# Reading an Antibody Interface on a Sigma Factor Region 4 Domain

The target is the RNA polymerase sigma factor 70 region 4 type 2 domain-containing protein from Alphaproteobacteria; the sequence shown may be one domain of it.

Target sequence: MLSALNEFNVRPTDTFKITGSGGVVSIHKTKKDGRVESLRVRANGSFQQATRFDPSQISIIERRELEVGMYASGLSQAEIADLLGISQATVSLDLRKAKKR

Starting antibody, heavy-chain and light-chain variable domains: VH: EVQLQESGPSLVKPSQTLSLTCSVTGDSITSNYWSWIRKFPGNKLEYMGYISDSGDTYYHPSLKSRISITRDTSKNQHYLQLSSVTTEDTATYYCANTQRGYWGEGTLVTVSA VL: DIVLTQSPATLSVTPGDSVSLSCRASQSISLQLHWYQQKSHESPRLLIKYVMASASGIPSRFSGSGSGTDFTLSINSVETEDFGMYFCQQSKSKNLTFGGGTKLEIK

The two are predicted to dock like this:
């Protein structure tokens, strides 16, 4: 865990969130330009997985569709927010706008 | 706990209509989307279509001329009909809710003369 | 249709090994990639949704990564119960498609 966190090169303009469960640490780092880098590592640092989300590759309509699907599949609004690098309030608003149909 | 169970004939003759029932317990079929998916010999999975919470349907274009998915909300069941079957329709048929990961046990349907 | 190509077709391992299974999409599917396990004579079991999110009750040794077109399912320290077929599935299109599968078998 500590060695993996040392490799997590945080810049002054980055934001990040760390969560842990079952010996696995999940790290979500949001770059200044909105790109999200998500890391999943074992606490001893022996295993790393990385996922990236680039908001510039989808429209706001596509983002809302992704959020609706994620929520319907059982992800919490907090989990959705972390994966997409947006606030939970934004997720709540997006989901509410989708329900107006 | 949500459970899905497929039922129907295991043997169908070519040119006939394959008819299957999915019985759902533990959830209302008007609260979710319900899909039919089949697995061919050789482990190839094919998505066939769905019926939505409102009763609207969607069918894979390759099947659209032959497929019908309907429901009976009072029985909490949905149904698959596939017309004009051939031996290439031999597969294990599943009903599922893919968003939640609920799958029935599957039922093997053999199309043979 | 969006084509999902899984590799390798077969992966022979000893329990305790760590393995990675690949899924490549013919076009970007963003985060809309999911993983299933199917053991002999069983129904598909959802393992991972939206690339990284574990389904309910899935052991932590299963993890997913990737983005866009290239995705990986990893199993840390394979257990004897893990042998079977693994499928990736995309939900970017209403025409849901599955990969051809990877068979995980005992060496």
């Amino acid at each position: 865990m500590l060695s993996a966190l040392n490799e997590f090169n945080v810049r002054p303009t980055d934001t990040f969130k760390i969560t842990g469960s079952g010996g696995v640490v999940s790290i979500h780092k949001t770059k200044k330009d909105g790109r999200v880098e998500s890391l999943r590592v074992r606490a001893n640092g022996s295993f790393q997985q990385a996922t990236r989300f680039d908001p510039s590759q989808i429209s706001i309509i596509e983002r809302r569709e992704l959020e609706v699907g994620m929520y319907a599949s059982g992800l919490s609004q907090a989990e959705i927010a972390d994966l997409l690098g947006i606030s939970q309030a934004t997720v709540s608003l997006d989901l509410r706008k989708a329900k107006k149909r | 706990e949500v459970q899905l169970q497929e039922s129907g004939p295991s043997l169908v003759k070519p040119s006939q209509t394959l008819s299957l029932t999915c019985s759902v317990t533990g959830d209302s079929i008007t609260s979710n989307y319900w899909s039919w998916i089949r697995k061919f010999p050789g482990n190839k999975l094919e998505y066939m279509g769905y019926i939505s919470d409102s009763g609207d349907t969607y069918y894979h274009p390759s099947l659209k001329s032959r497929i019908s998915i309907t429901r009976d909300t009072s029985k909490n069941q949905h149904y698959l009909q596939l017309s004009s079957v051939t031996t290439e329709d031999t597969a294990t048929y599943y009903c599922a809710n893919t968003q939640r990961g609920y799958w029935g046990e599957g039922t093997l349907v053999t199309v043979s003369a | 249709d969006i084509v999902l190509t899984q590799s390798p077709a077969t992966l022979s391992v000893t329990p305790g090994d760590s393995v990675s299974l690949s899924c490549r999409a013919s076009q970007s599917i963003s985060l809309q990639l999911h993983w299933y396990q199917q053991k002999s004579h069983e129904s598909p079991r959802l393992l991972i949704k939206y690339v990284m999110a574990s389904a309910s009750g899935i052991p932590s040794r299963f993890s997913g990564s990737g983005s866009g077109t290239d995705f990986t399912l990893s199993i840390n320290s394979v257990e004897t119960e893990d042998f079977g077929m693994y499928f990736c599935q995309q939900s970017k299109s209403k025409n849901l498609t599955f990969g051809g599968g990877t068979k995980l078998e005992i060496k």

Every gain, loss or lack of change described here, like every structure, is a computed estimate and not a measurement, so whether any of these antibodies really binds is unknown. Residues are numbered sequentially along each chain.

## Light-chain CDR1 and heavy-chain CDR3

The first mutant carried the light-chain substitution Leu31Trp. The result was a large predicted loss, and the template stayed as it was. Leu31 sits in light-chain CDR1, where its side chain had packed against target Phe53, on a strand, and target Met70, on a helix. With Trp in place, the model no longer settled on a dependable arrangement, so no new contacts can be read. One inference is that the much larger Trp side chain did not fit the space that Leu had filled.

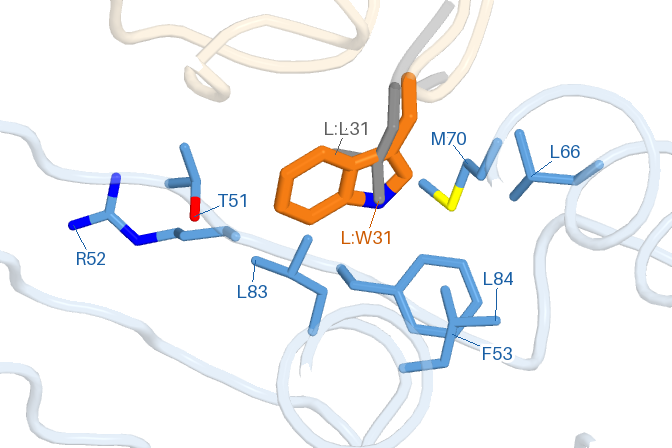
Close-up of light-chain Leu31Trp, with the old side chain in gray, the new one in orange and target residues including Phe53 and Met70 in blue. The close-ups each come from a single predicted structure, whose polar contacts are dashed; only those that persist from model to model count as bonds in the text.

Next came the heavy-chain substitution Arg100Met. This too was a large predicted loss, and the change was dropped. Arg100 lies in heavy-chain CDR3 and had packed against target Ser73, near the end of a helix. The mutant gave no trustworthy placement for Met100. Met is flexible, as Arg is, but it has no charge and little capacity for hydrogen bonding, which may be why it was a poor replacement beside a polar serine.

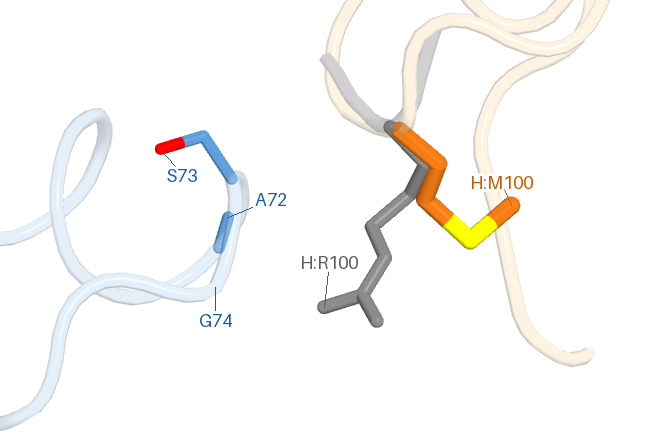
Close-up of heavy-chain Arg100Met, laid onto the earlier design's pose, with target Ala72, Ser73 and Gly74.

## Light-chain residue 49 and CDR2

The next mutant had the light-chain substitution Lys49Trp. A large predicted loss followed, and the template was kept. Lys49 is a framework residue just ahead of CDR2. Its side chain had hydrogen-bonded to the backbone of target Ser73 and packed on target Leu75, in the adjoining loop. No reliable interface was modelled with Trp49. Trp is bulky and aromatic and lacks the positive charge of Lys, so it probably could not replace a residue that did both polar and nonpolar work.

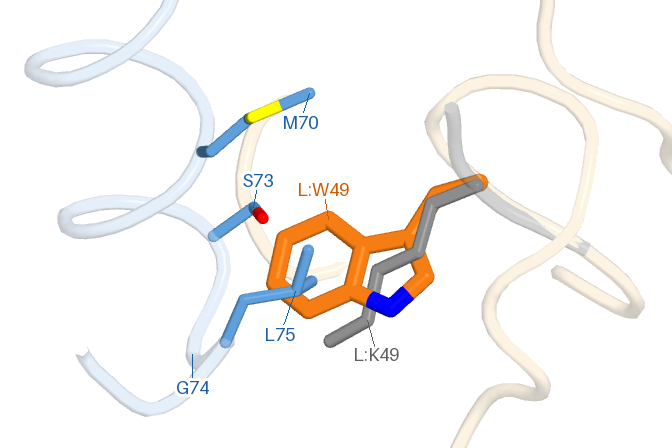
Close-up of light-chain Lys49Trp, laid onto the earlier design's pose, with target Met70, Ser73, Gly74 and Leu75.

Two light-chain substitutions were then made together, Tyr50Ser/Val51Glu. The double mutant suffered a large predicted loss and was not carried forward. In the template, Tyr50 had packed on target Leu66, Gly69, Met70 and Leu75, while its side chain hydrogen-bonded to the backbone of Gly69 and Met70. Its neighbour Val51 had packed on target Thr51. Neither new residue could be placed with any certainty. Ser is far smaller than Tyr and has no ring, and Glu put a negative charge where a small nonpolar side chain had been. Either change could have done the harm, and this mutant cannot separate them.

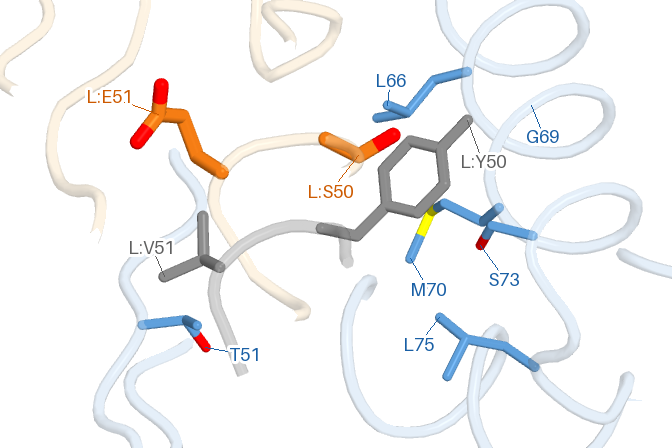
Close-up of light-chain Tyr50Ser/Val51Glu, with target residues including Thr51, Leu66, Gly69 and Met70.

The light-chain pair Lys49Arg/Ala53Thr came next. It brought a clear predicted gain, and both substitutions entered the template. Arg49 kept the hydrogen bond to the backbone of target Ser73, added one to the Ser73 side chain, and packed on Ser73, Gly74 and Leu75. Thr53, in CDR2, packed on target Leu75 just as Ala53 had. Elsewhere, light-chain Leu31 now also packed on target Thr51, and the backbone of light-chain Gly64 hydrogen-bonded to target Gln49. Arg keeps the positive charge of Lys and has more hydrogen-bonding groups, which fits the richer contacts with Ser73. Still, the two substitutions were only tested together, so the gain belongs to the pair.

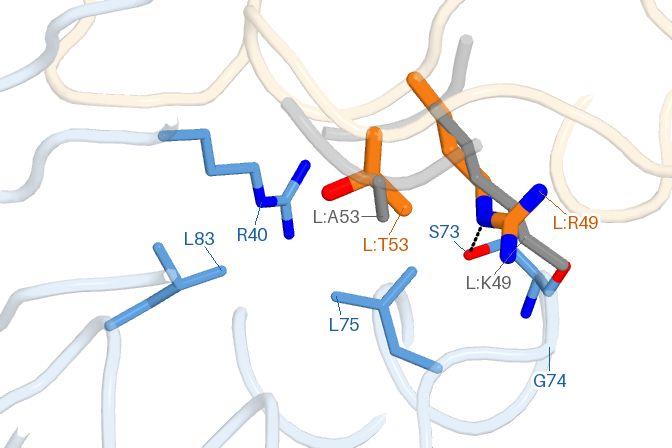
Close-up of light-chain Lys49Arg/Ala53Thr, with target residues including Ser73, Gly74 and Leu75.

## Heavy-chain CDR1 and a return to light-chain CDR1

With Arg49 and Thr53 in the template, the heavy-chain substitution Tyr33Val was tried. It gave a large predicted loss, and Tyr33 was retained. This CDR1 residue had made only marginal contact with target Arg101, at the far end of the target chain. The model of the mutant offered no firm position for Val33. Val lacks both the ring and the hydroxyl group of Tyr, but so slight a contact does not explain so large a loss.

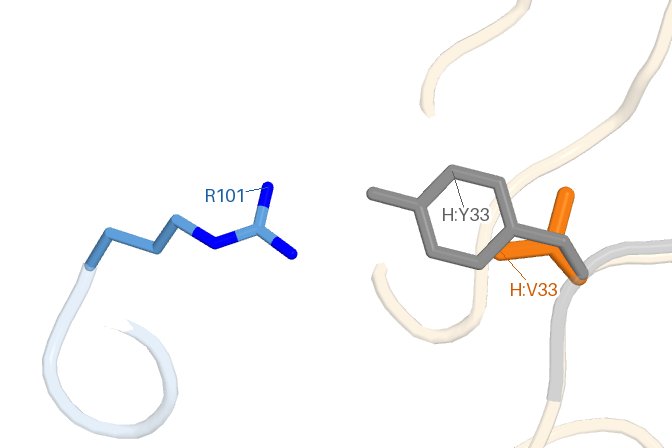
Close-up of heavy-chain Tyr33Val, laid onto the earlier design's pose, with target Arg101.

Light-chain residue 31 was then revisited with the substitution Leu31Ile. The mutant showed a large predicted loss, and Leu stayed in the template. Leu31 had been packing on target Thr51, Phe53 and Met70, and no credible set of contacts emerged for Ile31. Leu and Ile are equally nonpolar and have the same number of atoms, differing only in where the side chain branches. The contacts alone do not account for the size of this loss.

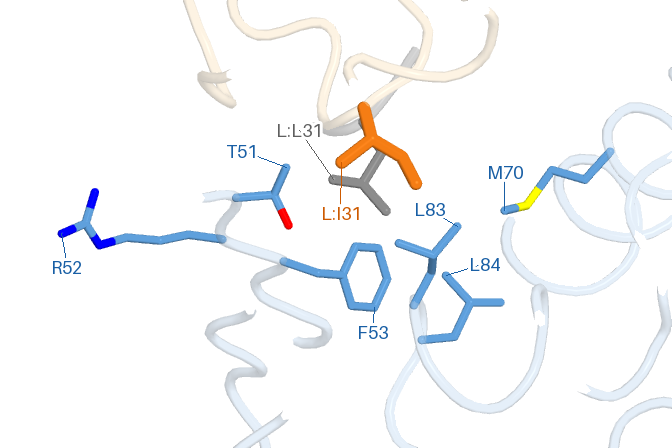
Close-up of light-chain Leu31Ile, with target residues including Thr51, Phe53 and Met70.

The following mutant changed two neighbours in the light chain, Ser30Glu/Leu31Pro. It met with a large predicted loss, and neither substitution was kept. Ser30 had only grazed target Phe53, whereas Leu31 had packed on Thr51, Phe53 and Met70. The predicted complex was too uncertain to show what replaced those contacts. Glu introduced a negative charge beside an aromatic residue, and Pro is smaller and more rigid than Leu. Both are plausible causes, but the mutant does not tell them apart.

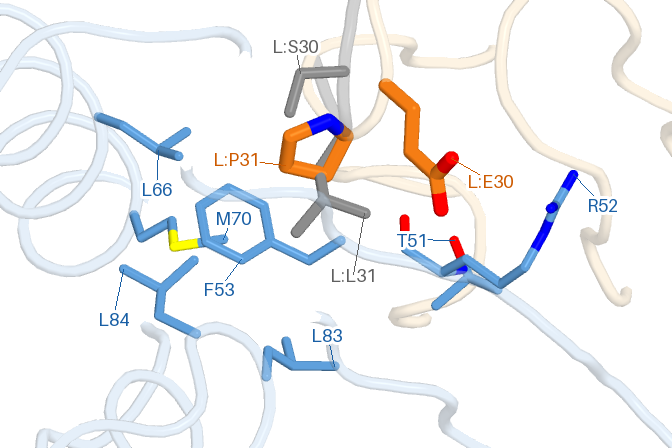
Close-up of light-chain Ser30Glu/Leu31Pro, laid onto the earlier design's pose, with target residues including Thr51, Phe53 and Met70.

## Light-chain Tyr50, heavy-chain CDR3 and light-chain Ser30

Tyr50 was next changed by itself, through the light-chain substitution Tyr50Ile. Once more there was a large predicted loss, and Tyr50 remained. In the current template it packed on target Leu66, Gly69 and Met70, and its side chain hydrogen-bonded to the backbone of Gly69 and Met70. Ile50 had no dependable modelled position. Ile is nonpolar enough to suit Leu66 and Met70, but it has neither an aromatic ring nor a group that can hydrogen-bond, so those two features are the likely loss.

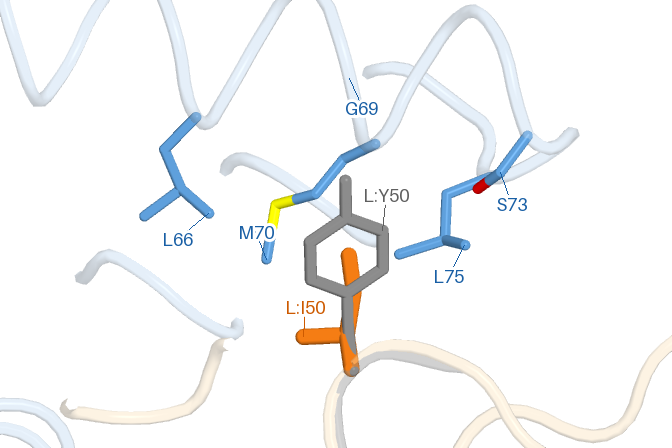
Close-up of light-chain Tyr50Ile, laid onto the earlier design's pose, with target residues including Leu66, Gly69 and Met70.

In heavy-chain CDR3, the pair Gln99His/Arg100Tyr was tested. The outcome was a large predicted loss, and the template was left unchanged. Gln99 had packed on target Ala72, and the Arg100 side chain had hydrogen-bonded to the backbone of that same residue. Neither His99 nor Tyr100 could be located with assurance. Tyr, like the earlier Met, lacks the positive charge of Arg, which may have mattered, though the change at residue 99 may have contributed as well.

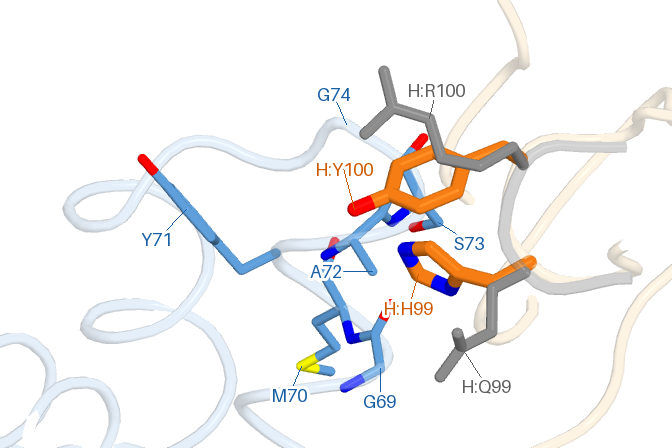
Close-up of heavy-chain Gln99His/Arg100Tyr, laid onto the earlier design's pose, with target residues including Ala72 and Ser73.

The next mutant joined a heavy-chain substitution, Arg100Lys, to a light-chain one, Ser30Asn. It earned a clear predicted gain, and both became part of the template. Lys100 retained the positive charge but gave up the hydrogen bond to the target Ala72 backbone, leaving only a faint touch there. Asn30, by contrast, packed on target Phe53 and Asp54, and its side chain hydrogen-bonded to the Asp54 backbone. In addition, the light-chain Ser28 side chain hydrogen-bonded to target Gln57, and Val51 packed on target Thr51. Asn is larger than Ser and just as uncharged, so it could reach further without setting a negative charge against Asp54. The new contacts favor residue 30 as the source of the gain, but neither substitution was tested alone.

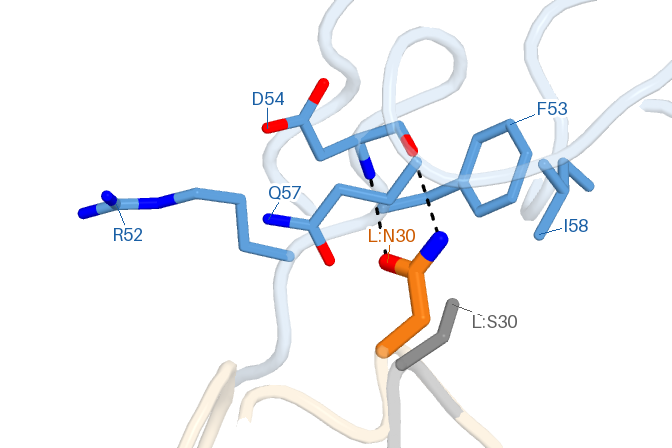
Close-up of light-chain Ser30Asn, with target residues including Phe53, Asp54 and Gln57.

## Light-chain CDR2 and CDR1 in the updated template

The light-chain substitution Val51Pro followed. This was a plain predicted loss, less severe than the earlier ones, and Val51 was kept. Pro51 still packed on target Thr51, so the direct contact does not explain the result. The changes lay elsewhere: Asn30 lost its packing on target Phe53 and its hydrogen bond to the Asp54 backbone, and light-chain Ser63 lost its contact with target Phe47. Heavy-chain Lys100 did gain a hydrogen bond to the Ala72 backbone, and Leu31 packed on Met70. On balance, the losses around Asn30 may have outweighed these gains.

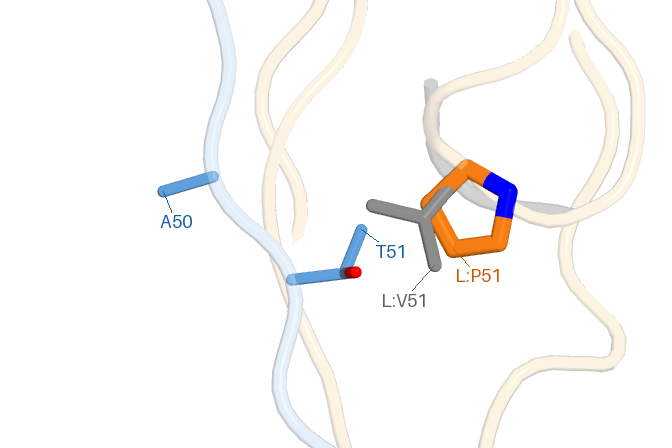
Close-up of light-chain Val51Pro, with target Ala50 and Thr51.

A further substitution at light-chain residue 50 was Tyr50Val. It produced a large predicted loss and was set aside. Tyr50 had kept its packing on target Leu66, Gly69 and Met70 and its hydrogen bonds to the backbone of Gly69 and Met70. The model could not commit to a position for Val50. Like Ile, Val is nonpolar but has no ring or hydroxyl group, and it is smaller still.

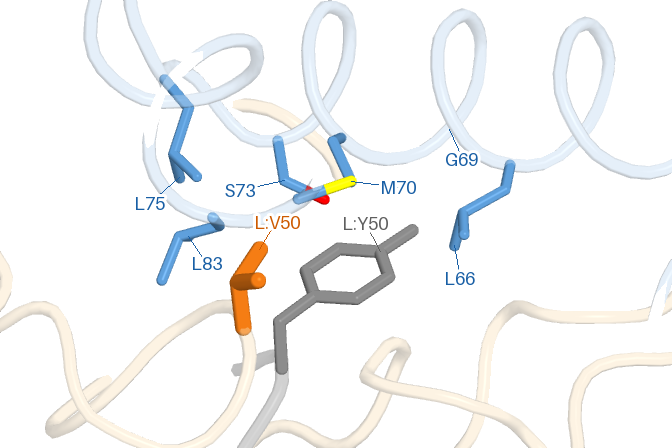
Close-up of light-chain Tyr50Val, with target residues including Leu66, Gly69 and Met70.

The same change was then paired with one in CDR1, as light-chain Asn30Asp/Tyr50Val. The predicted loss was again large, and the template did not change. Both the Asn30 contacts with target Phe53 and Asp54 and the Tyr50 contacts with the helix went unresolved in the mutant. Asp30 would have brought a negative charge close to target Asp54, an unfavorable pairing in principle. But Tyr50Val had already caused a large loss alone, so this mutant says little about Asp30.

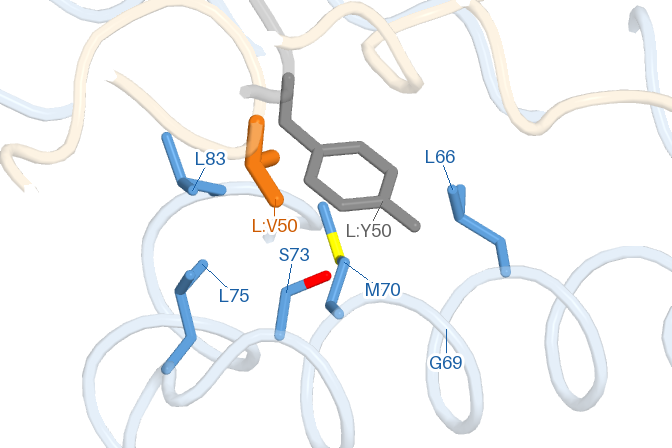
Close-up of light-chain Tyr50Val from the Asn30Asp/Tyr50Val mutant, with target residues including Leu66, Gly69 and Met70.

Light-chain Leu31Ile was now made again, in a template that carried Lys100 and Asn30. This time it gave a clear predicted gain, and Ile31 was carried forward. Ile31 still packed on target Phe53 but lost the packing that Leu31 had made on Thr51, and light-chain Ser63 lost its contact with Phe47. With fewer contacts listed, the gain is not explained by them. The reversal suggests that the effect of residue 31 depends on its surroundings, though which of the two earlier changes mattered is unknown.

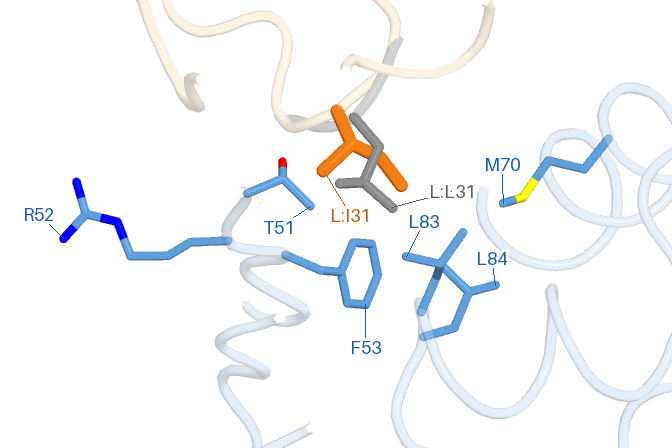
Close-up of light-chain Leu31Ile in the updated template, with target residues including Thr51, Phe53 and Met70.

## The best design and what this target wants

The best design overall was this last mutant, with heavy-chain Arg100Lys and light-chain Ser30Asn/Leu31Ile/Lys49Arg/Ala53Thr. It represents a large predicted gain over the starting antibody, with moderate confidence in its modelled interface.

Final antibody, heavy-chain and light-chain variable domains: VH: EVQLQESGPSLVKPSQTLSLTCSVTGDSITSNYWSWIRKFPGNKLEYMGYISDSGDTYYHPSLKSRISITRDTSKNQHYLQLSSVTTEDTATYYCANTQKGYWGEGTLVTVSA VL: DIVLTQSPATLSVTPGDSVSLSCRASQSINIQLHWYQQKSHESPRLLIRYVMTSASGIPSRFSGSGSGTDFTLSINSVETEDFGMYFCQQSKSKNLTFGGGTKLEIK

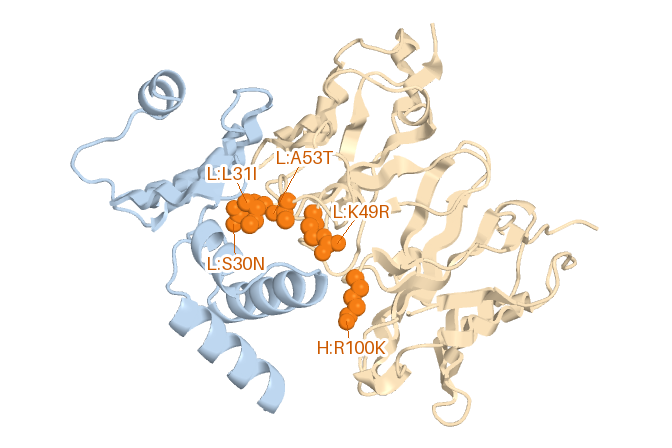
The whole final complex, with the target in pale blue, the binder in pale orange and the side chains that differ from the start as orange spheres.

The predictions favor a binder that works mainly through its light chain. The firmest lesson is at light-chain residue 50, which calls for Tyr: an aromatic side chain that can pack on target Leu66, Gly69 and Met70 and also hydrogen-bond to the helix backbone. Ile and Val each failed there alone, and Ser failed alongside a second change.

Light-chain residue 49 appears to need a long, positively charged side chain facing target Ser73 and Leu75. Trp is to be avoided, and Arg is favored, although it was tested only with Thr53. At residue 30, a neutral polar side chain such as Asn suits target Phe53 and Asp54. Acidic residues there look risky, but they were never tested alone.

Light-chain residue 31 should be nonpolar and moderate in size, to pack on Phe53. Trp did badly, and the choice between Leu and Ile depended on the rest of the design. Val is the safer choice at residue 51, beside target Thr51, since Pro was predicted to be worse.

On the heavy chain, Tyr33 is best left alone, though its contacts do not show why. Residue 100 seems to favor a positive charge: Met failed alone and Tyr failed in a pair, while Lys was accepted together with Asn30.